# A nanobody against an oomycete BolA-like protein

The target was a BolA-like protein from Oomycota: MTAFPKFLLCAFVMVTSNDLSKKLEEAFNATYVQVEDNSDGCGNKFSVIVVSAAFEGQGLLQRQRAVNEVLRDEMATIHALQMKTWTPAQFEQKKSQGSAEN

The starting nanobody (VHH) was: EVQLVESGGGLVQPGGSLRLSCAASGFTLRHYSMSWVRQAPGKGLEWIGRIRARTTTRYNPSLESLVTISRDNSKNTLYLQMNSLRAEDTATYYCARIAVIIPPSGISRKMDVWGQGTTVTVSS

Structure prediction before any mutation:
């Protein structure tokens, strides 16, 4: 009887932050995408920022559902995904208000 | 209101070059994918290429060596540079905005705003 050690389970995670970033940019024609790996070395927890004109006129729930649909295959291996889904106007507003964040 | 206006068309001799402009108003051009499309007399629409919000371009393979799409964000204007023009490049040239649409399920793309076109005639 064999069991996979924790390190081997982490090694099976195929999703990288670059993969997520490319997919989100492509799907939303995003002006800006930032993906942070928040895992303790397993690559299964991420935070994303997606900025797109596609979100204009869309409520937060609709935006989050669209991101989840785009990443449906990746969500099979991601344990936690935090997301910020902003319009370009919202992004510019955040930058001018909180320059300390970058 | 949201509007696109093409300009720069006219008569050009074979082998010549021409730069078309597409002035956008009512929206920030760099936040959208933008496309150039042409229609020769009596023919259907032919896609030329597009430029994405992140500035990357993609072209119709048959035209790739002859055209360049660019934009000037400070002027909110899209450009099409055409070189080595031939008689078969005679057409009305349109710019179009490509919007990403989020319906209740899925994501789609649509050329949702079009200009009225500018005519290029290549003739000796």

The site included an acidic pair, target Glu25 and Glu26, followed by a loop carrying Asn29 and a strand carrying Thr31. Target Phe28, Ala54, Phe55 and Ala66 offered a nonpolar patch. The binder's CDR2 loop faced the acidic pair, CDR1 reached target Asn29, and CDR3 covered the patch.

All structures and outcomes here were computed, and none came from an assay. Numbering is sequential along each chain, rather than by an antibody scheme. Residues belong to the binder unless assigned to the target. Each variant was built on the parent sequence, meaning the best design up to that point.

## The nonpolar patch and the acidic pair

His31Lys with Ile102Asn ranked far worse than the starting sequence. His31 had rested against target Pro88, and Ile102 against target Ala54, Phe55, Gln58 and Ala66. The variant could not be placed reliably. A polar amide plausibly suited this largely nonpolar surface poorly, although Lys31 may also have contributed.

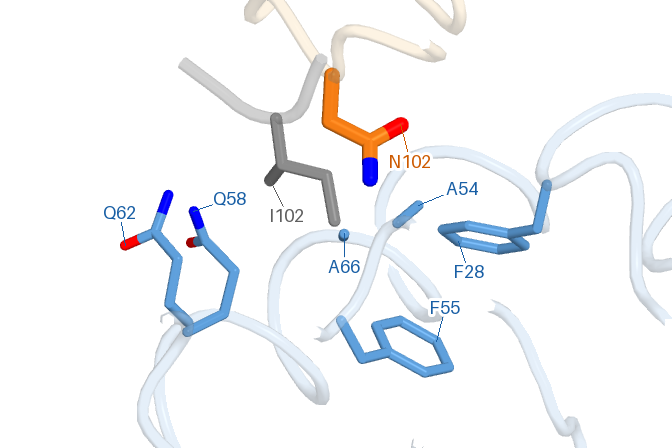
Ile102Asn overlaid on the parent pose near target Ala54, Phe55 and Ala66, with the old side chain gray, the new one orange and target residues blue. These views use one predicted model apiece and draw its polar contacts as dashes; the text goes by what most predictions agree on, which may be fewer bonds.

Arg52Leu with Arg54Val was predicted to be beneficial and became the parent sequence. Arg52 had formed a salt bridge to target Glu25 and hydrogen bonds to the backbone of the acidic pair; leucine instead lay against target Glu26. Val54 kept contact with target Glu25 and Thr31 but not Ala30. Elsewhere, Arg58 gained a salt bridge to target Glu26, and Ile98 replaced Ala53 in making a backbone hydrogen bond to target Asn29. This rearrangement may have offset the lost bonds.

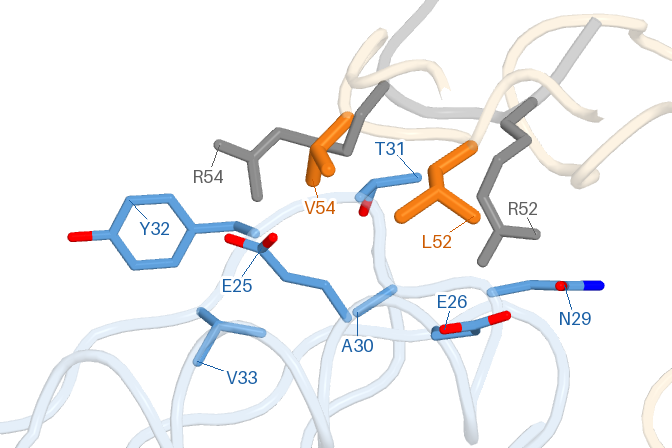
Arg52Leu and Arg54Val beside target Glu25, Glu26 and Thr31.

## Around the target's Asn29 loop

Tyr32Asn, Ala53Trp, Val54Met and Pro104Gln together were expected to give a much weaker binder. Ala53 and Val54 had both touched target Thr31, whereas Tyr32 and Pro104 made only glancing contacts. No dependable structure emerged, but the larger CDR2 side chains may have crowded the interface.

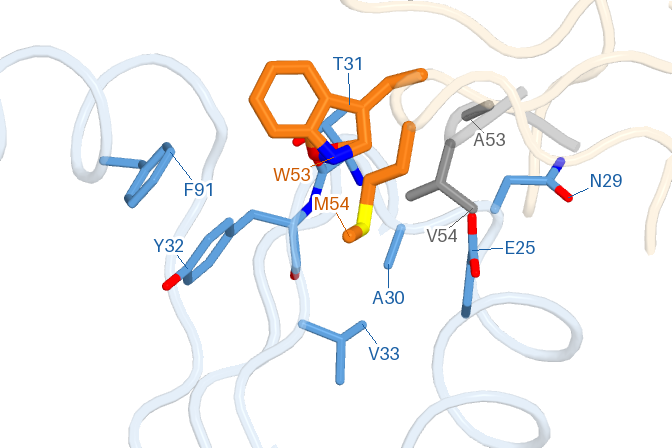
Ala53Trp and Val54Met near target Glu25, Asn29 and Thr31.

Ser33Asp with Arg50His was predicted to destabilize the complex greatly. Ser33 had hydrogen-bonded to target Asn29, and Arg50 had formed a salt bridge with target Glu26. The new geometry was uncertain, but adding negative charge while removing positive charge probably worked against the acidic pair.

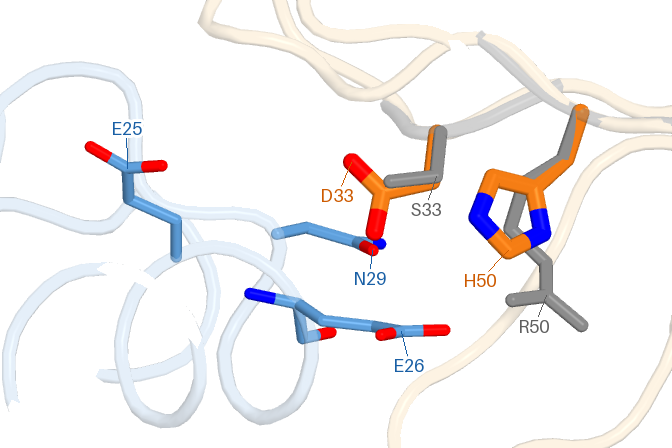
Ser33Asp and Arg50His overlaid on the parent pose, with target Glu25, Glu26 and Asn29.

His31Pro with Arg50Lys ranked worse. Lysine preserved the salt bridge to target Glu26. His31 had leaned on target Ala53 in this parent, whereas proline only grazed target Asn29 and Thr31. Lost packing or a constrained CDR1 backbone could explain the decline, though the two mutations were not separated.

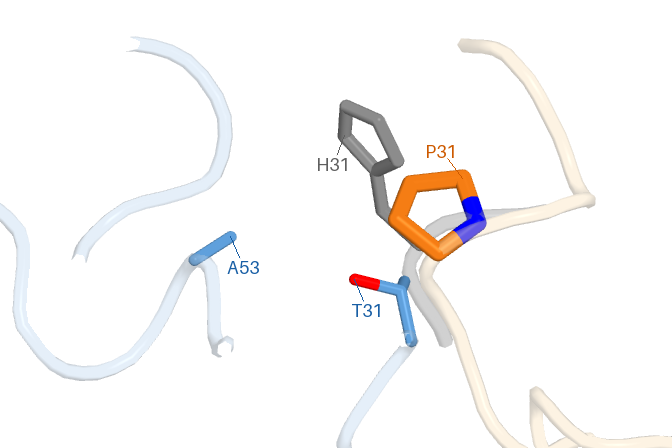
His31Pro with target Thr31 and Ala53.

## Where CDR2 and CDR3 met the acidic pair

Val54Thr, Arg58Gly, Ala99Arg and Pro104Ile were predicted to be strongly deleterious as a set. Glycine could not retain the Arg58 salt bridge to target Glu26, and arginine added bulk where Ala99 had brushed target Asn29. Either might have mattered, but the model was too uncertain to tell.

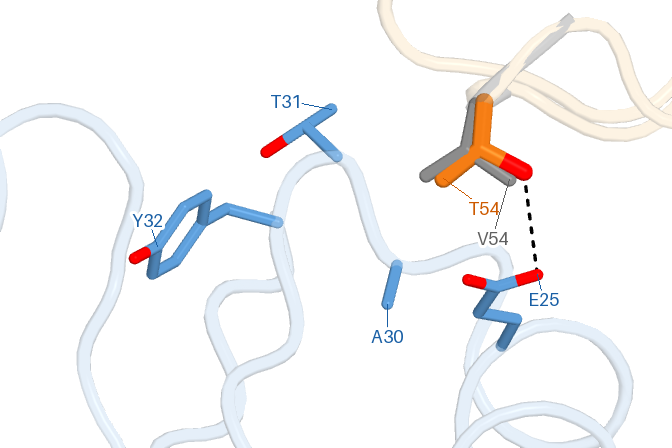
Val54Thr near target Glu25, Ala30 and Thr31.

The variant carrying Val54Arg, Arg58Asp, Ile107Val and Arg109Glu ranked far worse. Arg58 and Arg109 had both formed salt bridges with target Glu26, so carboxylates there probably introduced repulsion. Valine also shortened the side chain at 107, which had reached target Phe28 and Val70. The new contacts could not be assigned.

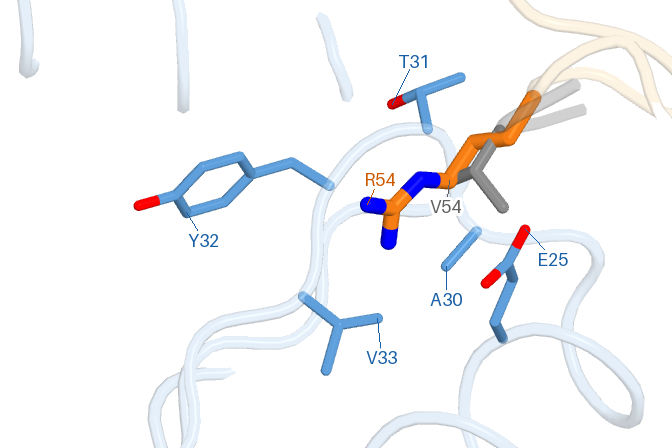
Val54Arg beside target Glu25, Ala30 and Thr31.

Combining Leu52Ser, Val54Ser, Val100Ile and Pro103Ser was expected to yield a far weaker binder. Ile100 kept valine's partners, target Phe28, Asn29 and Ala54, and Ser54 gained a hydrogen bond to target Glu25. However, position 52 lost its packing against target Glu26, positions 53 and 54 lost target Thr31, and the Arg58 salt bridge disappeared. So did the backbone hydrogen bond from position 103 to target Gln62. These losses apparently outweighed the new contacts.

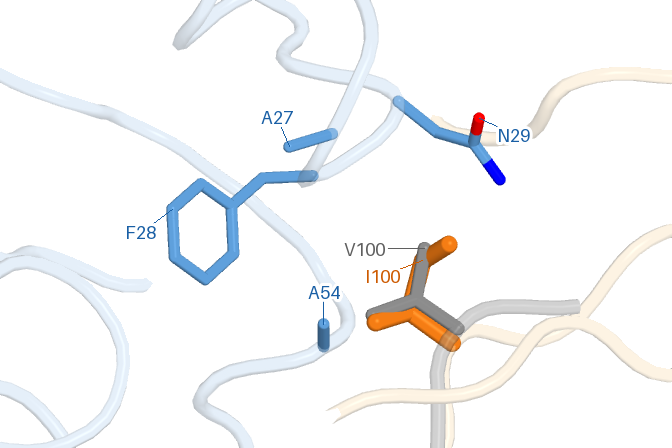
Val100Ile with target Phe28, Asn29 and Ala54.

## Target Asn29 and the helix beneath CDR3

Ala99Trp with Gly106Lys was predicted to be highly deleterious. The small original residues had only skimmed target Asn29 and Glu69, respectively. Lysine might have paired with that glutamate, but no convincing complex emerged, perhaps because one or both positions lacked room.

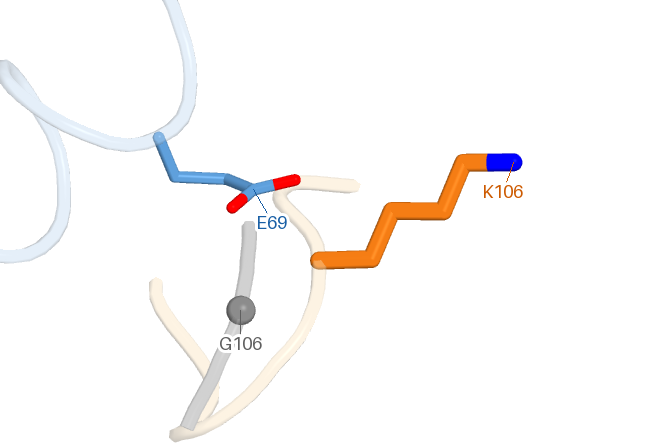
Gly106Lys beside target Glu69.

Ser33Ile with Leu52Arg was predicted to stabilize the complex, and both were carried forward. Ile33 exchanged serine's hydrogen bond for packing against target Asn29, while Ala53 regained its backbone hydrogen bond to that residue. Arg52 recovered its salt bridge to target Glu25, although Arg50 and Arg58 lost theirs to target Glu26. A closer fit around the target loop may have helped, but neither mutation could be credited alone.

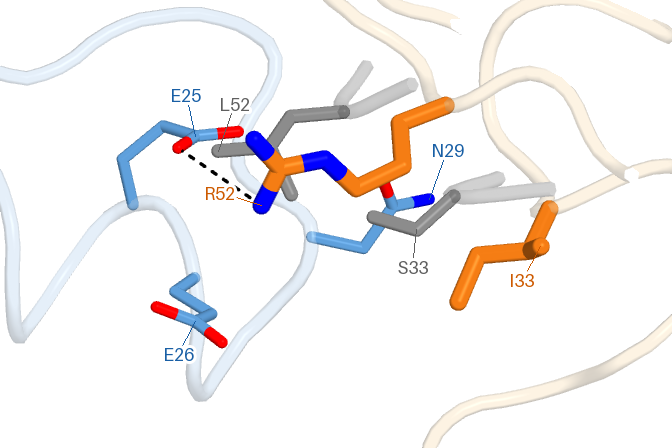
Ser33Ile and Leu52Arg with target Glu25, Glu26 and Asn29.

Ile102Asn with Ile107Met ranked far worse than this new parent sequence. Ile102 had covered the nonpolar patch, with Ile107 against target Phe28 and Val70, and their replacements could not be located with confidence. Both variants containing Asn102 fared badly, suggesting a need for nonpolar character there, though each carried another mutation.

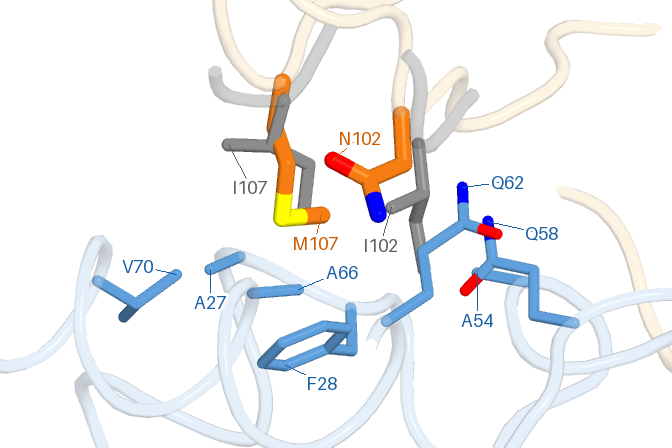
Ile102Asn and Ile107Met near target Phe28, Ala54, Ala66 and Val70.

Tyr32Arg, Ser105Asp, Gly106Leu and Arg109Thr were jointly predicted to destabilize the complex severely. The Gly106 backbone had hydrogen-bonded to target Glu69, and Arg109 to the backbone of target Glu26. The binding arrangement was unresolved, but Asp105 may have repelled target Glu69, and leucine may have distorted the loop.

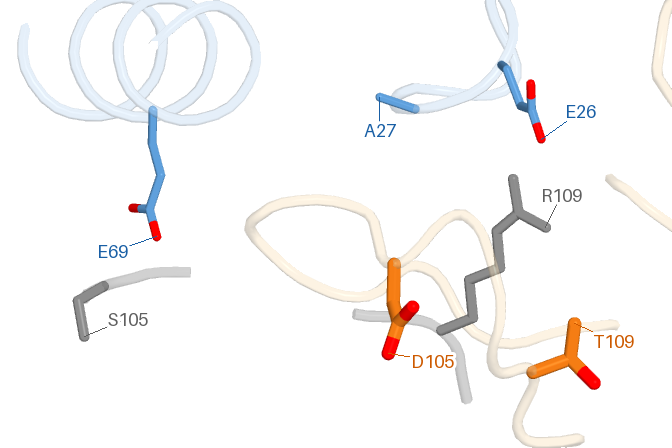
Arg109Thr and Ser105Asp overlaid on the parent pose, with target Glu26, Ala27 and Glu69.

The Val100Trp and Pro103Gln variant was expected to be a much weaker binder. Val100 had nestled against target Phe28 and Ala54, and the Pro103 backbone had bonded to target Gln62. With no trustworthy structure, crowding by tryptophan and loss of proline's rigidity both remained possible causes.

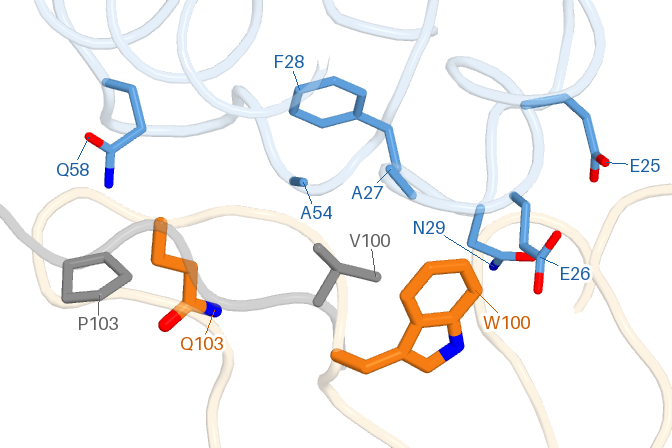
Val100Trp and Pro103Gln overlaid on the parent pose near target Phe28, Ala54 and Gln58.

## The edge from target Glu25 to Thr31

Arg30Ser, Val54Arg, Thr55Gly and Thr57Leu together ranked better and entered the parent sequence. Arg54 lay against target Glu25 and Thr31, where valine had reached only the former. His31 gained packing with target Thr31, and Tyr32 with target Ala53. Position 30 remained marginal, and positions 55 and 57 had no persistent target contact before or after, so contacts did not explain any part they played. Arginine's reach may have helped in this setting, although an earlier variant improved while giving it up.

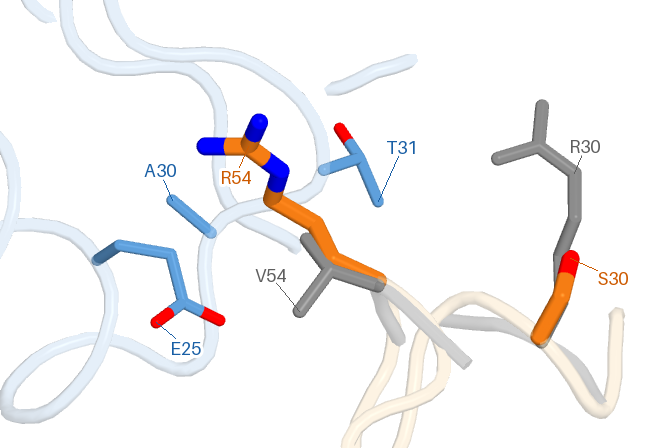
Val54Arg and Arg30Ser with target Glu25, Ala30 and Thr31.

Arg54His with Arg109Leu was predicted to be deleterious. Histidine kept target Glu25 but lost target Thr31, and leucine could not replace arginine's hydrogen bond to the target Glu26 backbone. Although Arg52 gained hydrogen bonds, CDR3 lost backbone bonds to target Gln58 and Gln62 and packing with target Val70, suggesting that the loop had loosened.

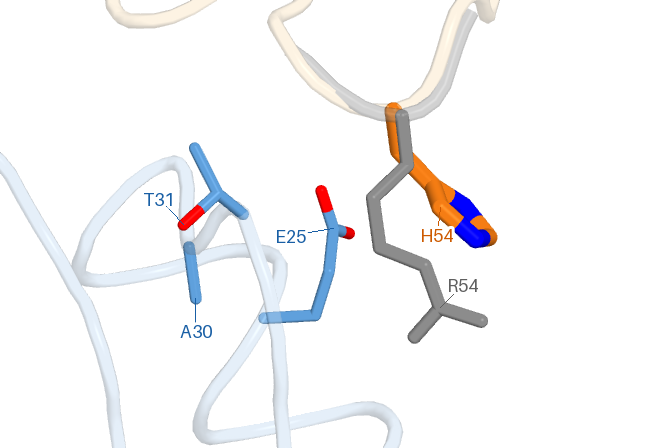
Arg54His near target Glu25, Ala30 and Thr31.

Ile33Tyr with Gly106Tyr ranked far worse. Ile33 had pressed against target Asn29, and the Gly106 backbone had bonded to target Glu69. Aromatic rings may have been too large at either position, but the variant had no reliable placement to confirm this.

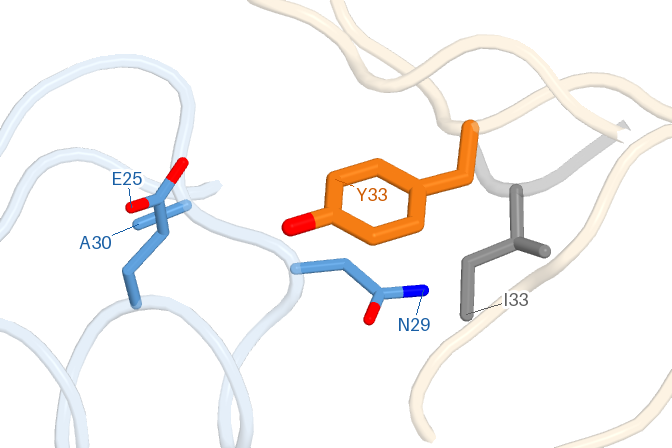
Ile33Tyr beside target Glu25, Asn29 and Ala30.

## The whole interface

The best design overall was: EVQLVESGGGLVQPGGSLRLSCAASGFTLSHYIMSWVRQAPGKGLEWIGRIRARGTLRYNPSLESLVTISRDNSKNTLYLQMNSLRAEDTATYYCARIAVIIPPSGISRKMDVWGQGTTVTVSS

It ranked far better than the start and had a confidently predicted interface. It differed by Arg30Ser, Ser33Ile, Thr55Gly and Thr57Leu, with positions 52 and 54 having returned to arginine.

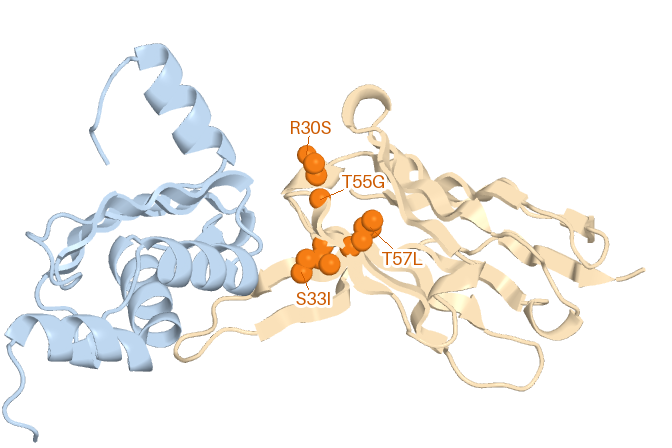
The final complex, with the target pale blue, the binder pale orange and side chains differing from the start as orange spheres.

Because every variant combined mutations, preferences at single positions remained inferences. The predictions favored medium-sized aliphatic side chains on the target's nonpolar patch, supplied by Val100, Ile102 and Ile107. They also favored keeping Pro103, Pro104 and Gly106, whose backbones bonded to target Gln62, Arg65 and Glu69. Around target Asn29, they favored Ile33 and a small Ala53. Along the acidic pair, they favored Arg52, Arg54 and Arg109, although Leu52 with Val54 was also accommodated. They disfavored combinations that put acidic residues near the target's glutamates, a polar residue at 102, or bulky aromatics at 33, 53, 99, 100 or 106.